# Designing a minibinder against a Blastocatellia peptidase domain protein

The target is a peptidase S24/S26A/S26B/S26C domain-containing protein from a Blastocatellia bacterium.

Target sequence: MQPKGRIKRQRPQIEINPESLDFVRWAHFEITRNGHVSFRLGGSNMEPTIKYREMVTVAPIDVTTLQPGDIVLHCTPRDTAVVQRVVRFIYTPEGKFVITRGDNCLLENAPVPVEYVIGQIIAVERDGEQISLINPER

Starting binder sequence: QGYALFRLYLSWLADLAEHPKKDVRKITQKIIRKVEALEEKYGVDVDDLPGVPPEVFPALHKEVSIVIFDYQPELNSQ

All structures and binding effects described here are computed predictions, not measurements.

## K to I at position 21, S to D at position 65

The binder's loop residue K21 grazes target L106, and S65, in its third helix, has no steady partner. What happens when they become isoleucine and aspartate?

The modelled interface deteriorates sharply. I21 packs on L106, but D65 only brushes target P77 and the binder shifts. A charge beside a nonpolar proline may be costly, though neither mutation is tested alone. The starting sequence remains the template, the best design so far, on which the next is built.

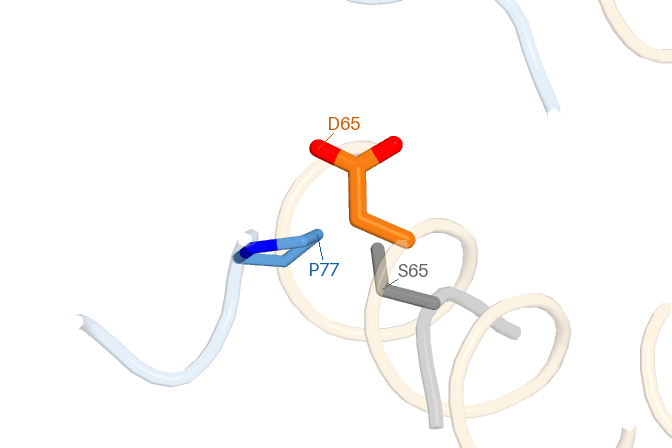
S to D at position 65 near target P77, with the old side chain gray, the new one orange and target residues blue. Dashes in these pictures mark polar contacts in a single prediction; the discussion ignores those that don't recur across predictions.

## Q to S at position 1, F to Y at position 69

Binder Q1 makes no lasting contact, while F69 in the third helix lies against target T76, P77, R78 and A110. Does this pair of mutations help or hurt?

Predicted binding is stronger, and both enter the template. S1 stays free. Y69 keeps the old contacts, adds target V112 and hydrogen-bonds to the backbone of P111. Tyrosine is the likelier contributor, since it preserves the ring and adds a polar tip.

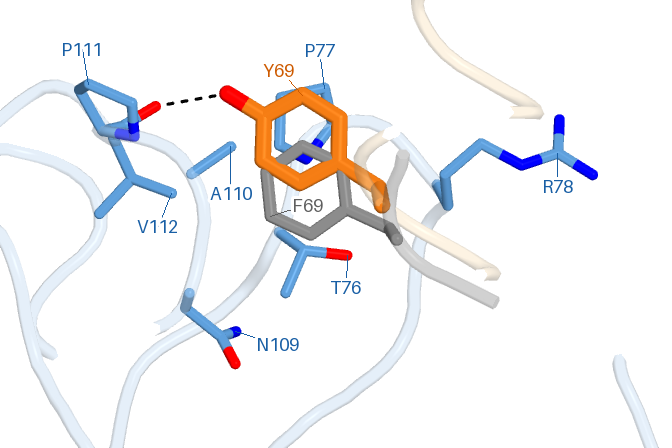
F to Y at position 69, with target T76, P77, R78 and A110 to V112.

## I to M at position 66, D to Y at position 70

Binder I66 and D70 both rest on target R78, with D70 forming a salt bridge. Can methionine and tyrosine take their places?

The calculation disfavors the exchange. M66 hardly reaches R78, Y70 finds no partner, and Y69 loses its hydrogen bond as the binder moves. A looser hold on the arginine is a plausible cause.

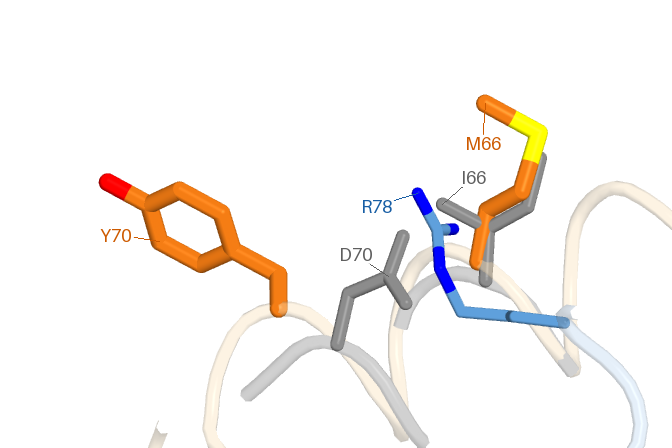
D to Y at position 70 and I to M at position 66, beside target R78.

## Y to T at position 69, D to Q at position 70, L to D at position 75

Along the binder's third helix, Y69 packs broadly, D70 pairs with target R78, and L75 skims target C105. How does a design that replaces all three fare?

It is expected to hurt. In a shifted pose, T69 retains only R78, while Q70 and D75 make glancing contacts elsewhere. Threonine probably cannot cover the surface that the ring did, and neutral glutamine cannot form a salt bridge.

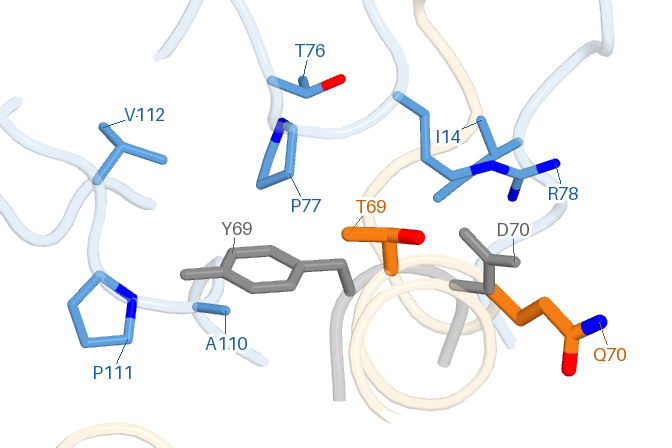
Y to T at position 69 and D to Q at position 70, with target I14, T76 to R78 and A110 to V112.

## T to Y at position 28, Q to S at position 72

Binder T28, in the second helix, lightly touches target L107, and Q72, in the third, lightly touches target N109. What comes of enlarging one and shrinking the other?

Predicted binding is weaker. Y28 packs on L107 and hydrogen-bonds to the target's E108 backbone, while S72 has no steady contact. Binder I66 and I68 lose their packing and Y69 its hydrogen bond, which may outweigh the gain.

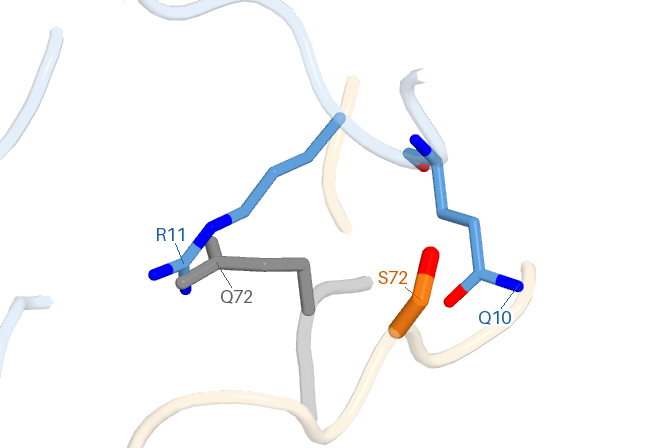
Q to S at position 72, with the old binder laid onto the new pose, near target Q10 and R11.

## W to H at position 12, I to F at position 68, Y to M at position 69

W12, in the binder's first helix, covers target E108 to P111 and hydrogen-bonds to E108. Binder I68 and Y69 both meet target A110. Does it matter where the large rings sit?

This rearrangement is strongly disfavored by the calculation. H12 reaches target I99, P111 and the N109 backbone but leaves E108. F68 simply keeps A110, and M69 holds only T76 and R78. Altering two broad contacts together probably undermines the fit.

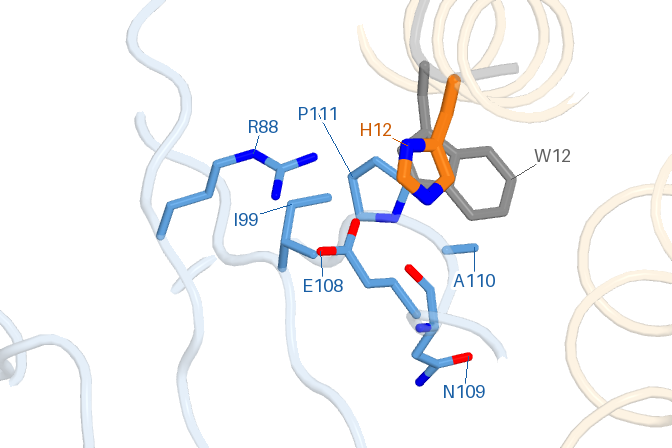
W to H at position 12, with target R88, I99 and E108 to P111.

## L to P at position 16, Y to Q at position 69

Binder L16 packs on target E108 from the first helix, and Y69 spans the target loops around P77 and A110. What do proline and glutamine do here?

They are predicted to be very harmful. The binder adopts a different pose, with P16 out of contact and Q69 just skimming T76 and P77. Proline tends to break helices, which may compound the loss of the ring.

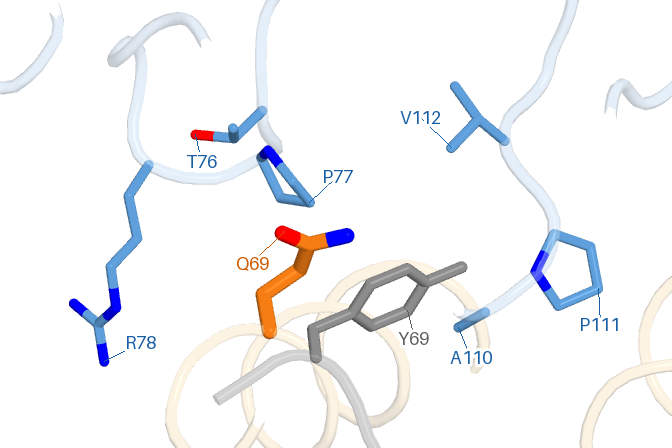
Y to Q at position 69, with target T76 to R78 and A110 to V112.

## D to Q at position 70, L to Y at position 75

Binder D70 supplies the salt bridge to target R78, whereas L75 has only a faint contact with target C105. Where do glutamine and tyrosine leave the design?

The pair is predicted to be harmless but no real gain, so the template stays. Q70 has no partner, and Y69 loses its hydrogen bond as the pose shifts. Y75, however, packs on target G43, N45 and V82 and hydrogen-bonds to N45. This new patch may offset the losses.

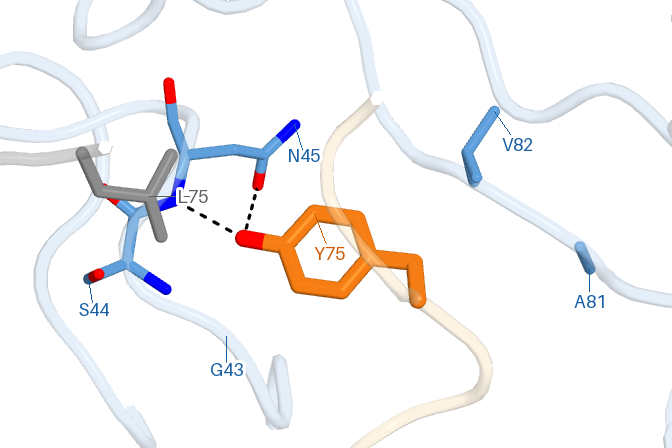
L to Y at position 75, with the old binder laid onto the new pose, beside target G43 to N45, A81 and V82.

## I to M at position 68, Y to N at position 69, Q to K at position 78

Binder I68 and Y69 share target A110, and the binder's last residue, Q78, brushes target N104 and C105. How does the interface respond to these mutations?

It deteriorates in the model. M68 only grazes A110, and binder K78 has no steady partner. N69 hydrogen-bonds to target N109 but packs only on P77, suggesting that a small polar group is a poor trade for a ring.

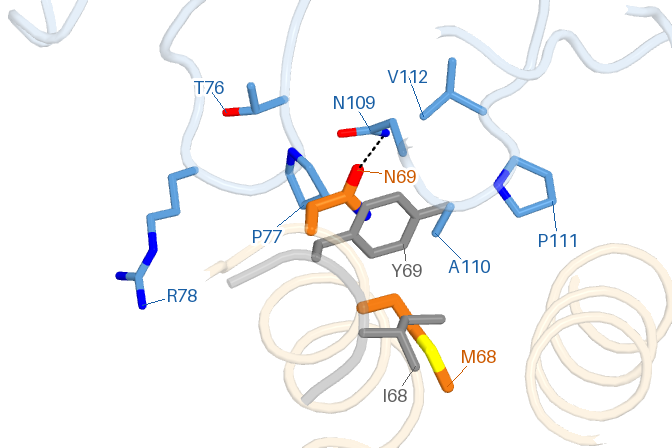
Y to N at position 69 and I to M at position 68, with target T76 to R78 and N109 to V112.

## A to I at position 4, W to Y at position 12, L to A at position 75

In the binder's first helix, A4 sits against target E94 and W12 against E108 to P111. Binder L75 is near target C105. What follows when all three change size?

Predicted binding is much weaker. I4 adds target T92, Y12 covers the same residues as tryptophan, and A75 skims target L106. These contacts hardly explain the drop, although binder L8, L16 and I68 each lose packing as the pose shifts.

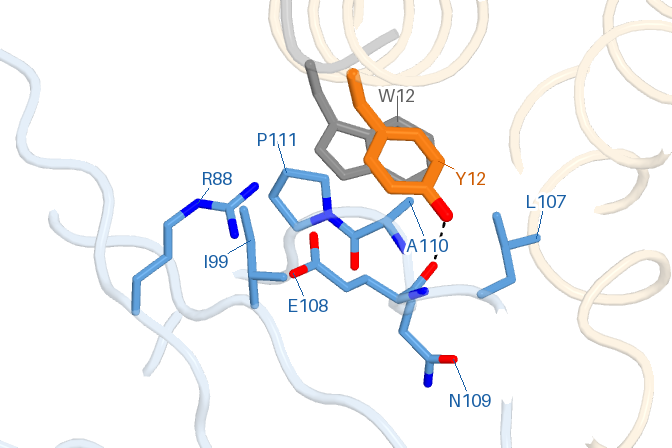
W to Y at position 12, with target R88, I99 and L107 to P111.

## T to F at position 28, N to S at position 76

Binder T28 and N76 make only marginal contact with target L107 and N104, respectively. How much can mutations at such sites matter?

These are expected to hurt a great deal. F28 still only grazes L107, and S76 packs on target C105. The damage may be indirect, since binder W12 and L16 both lose target E108.

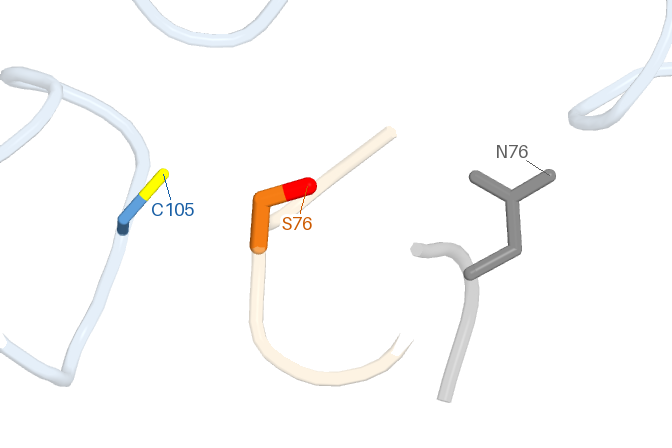
N to S at position 76, with the old binder laid onto the new pose, beside target C105.

## L to S at position 16, L to Q at position 75

Binder L16 leans on target E108, and L75 just reaches target C105. What if both leucines become polar?

The modelled interface deteriorates badly. Neither new side chain holds a contact, and W12 slips off target E108 and N109. The leucines may help to seat the binder, but their separate roles are unresolved.

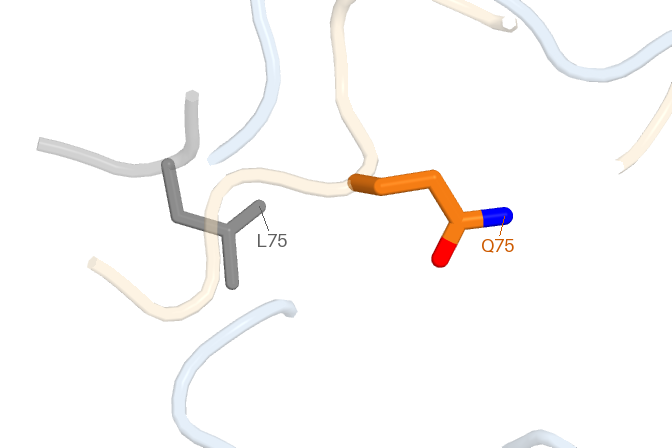
L to Q at position 75, with the old binder laid onto the new pose and no target residue close enough to draw.

## I to Y at position 66, Y to F at position 69

Binder I66 packs on target R78, and Y69 hydrogen-bonds to the target's P111 backbone. Is tyrosine better placed at 66, with phenylalanine at 69?

The calculation disfavors this arrangement. Y66 packs on R78 and bonds to it through its own backbone. F69 keeps the ring's packing but lacks the hydrogen bond. That again hints at a useful hydroxyl, though the bulkier Y66 could also be responsible.

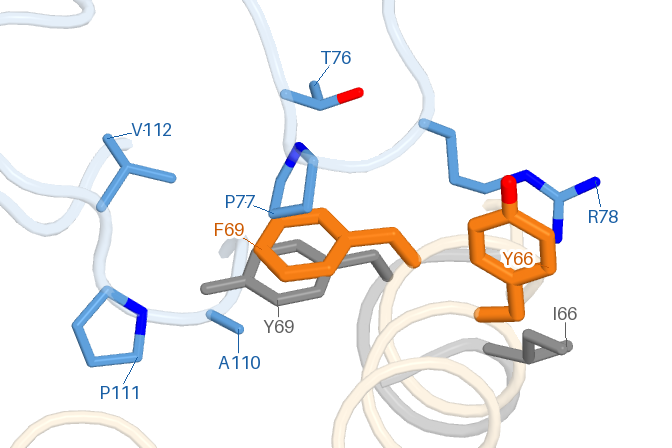
Y to F at position 69 and I to Y at position 66, with target T76 to R78 and A110 to V112.

## W to Q at position 12, I to F at position 66, P to A at position 73

Binder W12 covers target E108 to P111, I66 meets target R78, and P73, in the third helix, has no steady target contact. What is the net effect of replacing them?

The modelled interface improves, and all three mutations pass into the template. Q12 packs on A110 and bonds to the N109 backbone, F66 spans P77 and R78, and A73 stays out of contact. The binder shifts, giving up some packing while its Y3 and A4 form backbone hydrogen bonds with target E94. Removing a proline may relax the third helix, but this design cannot assign the credit.

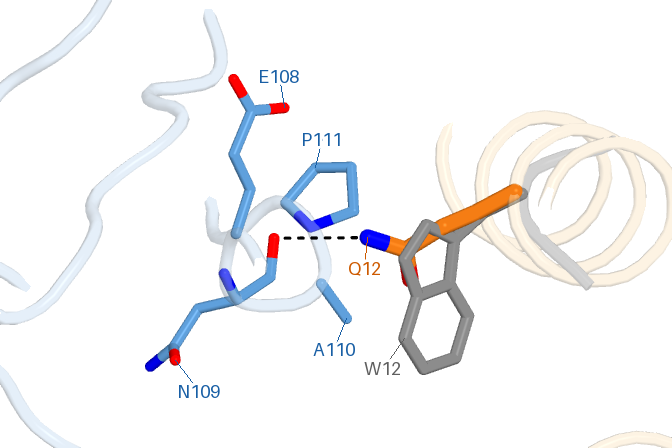
W to Q at position 12, with the old binder laid onto the new pose, beside target E108 to P111.

## H to K at position 19, Y to Q at position 69

In this template, binder loop residue H19 packs on target L107, while Y69 lies on T76 to R78 and hydrogen-bonds to target T80. Can flexible polar side chains replace these rings?

The design is heavily disfavored, and the calculation cannot place the binder reliably. No new contacts can be read from it, though the result fits the earlier setbacks on removing the ring at 69.

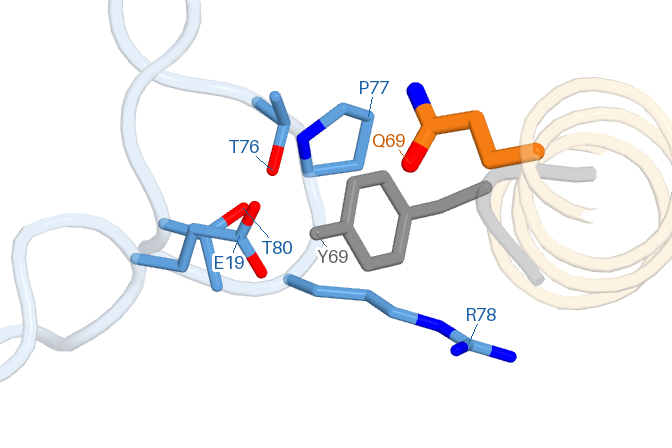
Y to Q at position 69, with target E19, T76 to R78 and T80.

## Q to W at position 12, F to I at position 66

Binder Q12 touches target N109 and A110, and F66 rests on target P77 and R78. What happens when both revert while A73 stays?

Predicted binding is stronger, and this becomes the template. W12 packs from N109 to P111 and hydrogen-bonds to the E108 backbone, probably covering this loop better than glutamine. I66 keeps both of phenylalanine's partners. The design differs from the template of three designs ago only by P to A at position 73, so that mutation appears to account for the net gain.

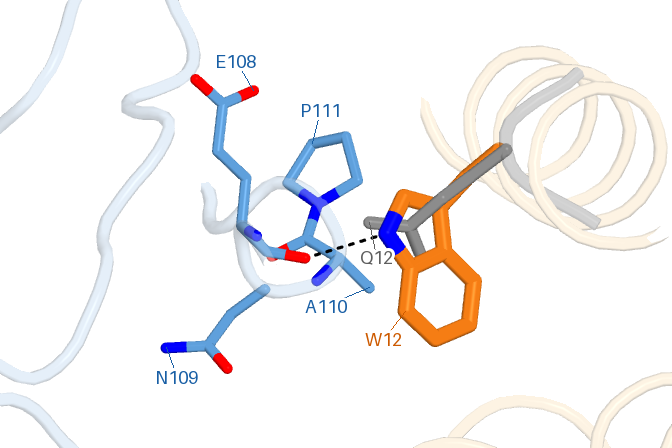
Q to W at position 12, with target E108 to P111.

## What the target asks of a binder

The last design is the best overall, with a confidently modelled interface and much stronger predicted binding than the start. It carries Q to S at position 1, F to Y at position 69 and P to A at position 73.

Final binder sequence: SGYALFRLYLSWLADLAEHPKKDVRKITQKIIRKVEALEEKYGVDVDDLPGVPPEVFPALHKEVSIVIYDYQAELNSQ

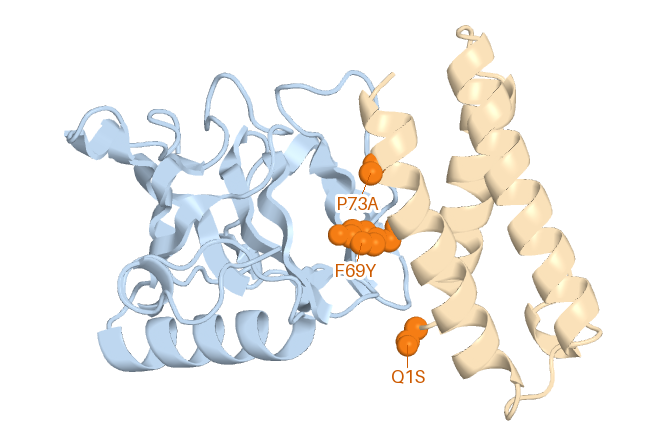
The whole final complex, with the target pale blue, the binder pale orange and side chains that differ from the start as orange spheres.

The predictions favor a binder whose first helix lays A4, L5 and L8 over the target's surface around F97, with the large ring of W12 on N109 to P111. On the third helix, they favor tyrosine at 69 against target T76 to R78, flanked by hydrophobic I66 and by acidic D70 for the salt bridge to R78. Binder H19, V24 and L75 gather on target L107, while Q72 and N76 add hydrogen bonds nearby. Alanine is preferred to proline at 73, probably for the helix's sake.

The calculations argue most consistently against nonaromatic residues at 69. Designs with proline or serine at 16, or aromatic residues at 28, also fare poorly, though each carries another mutation too.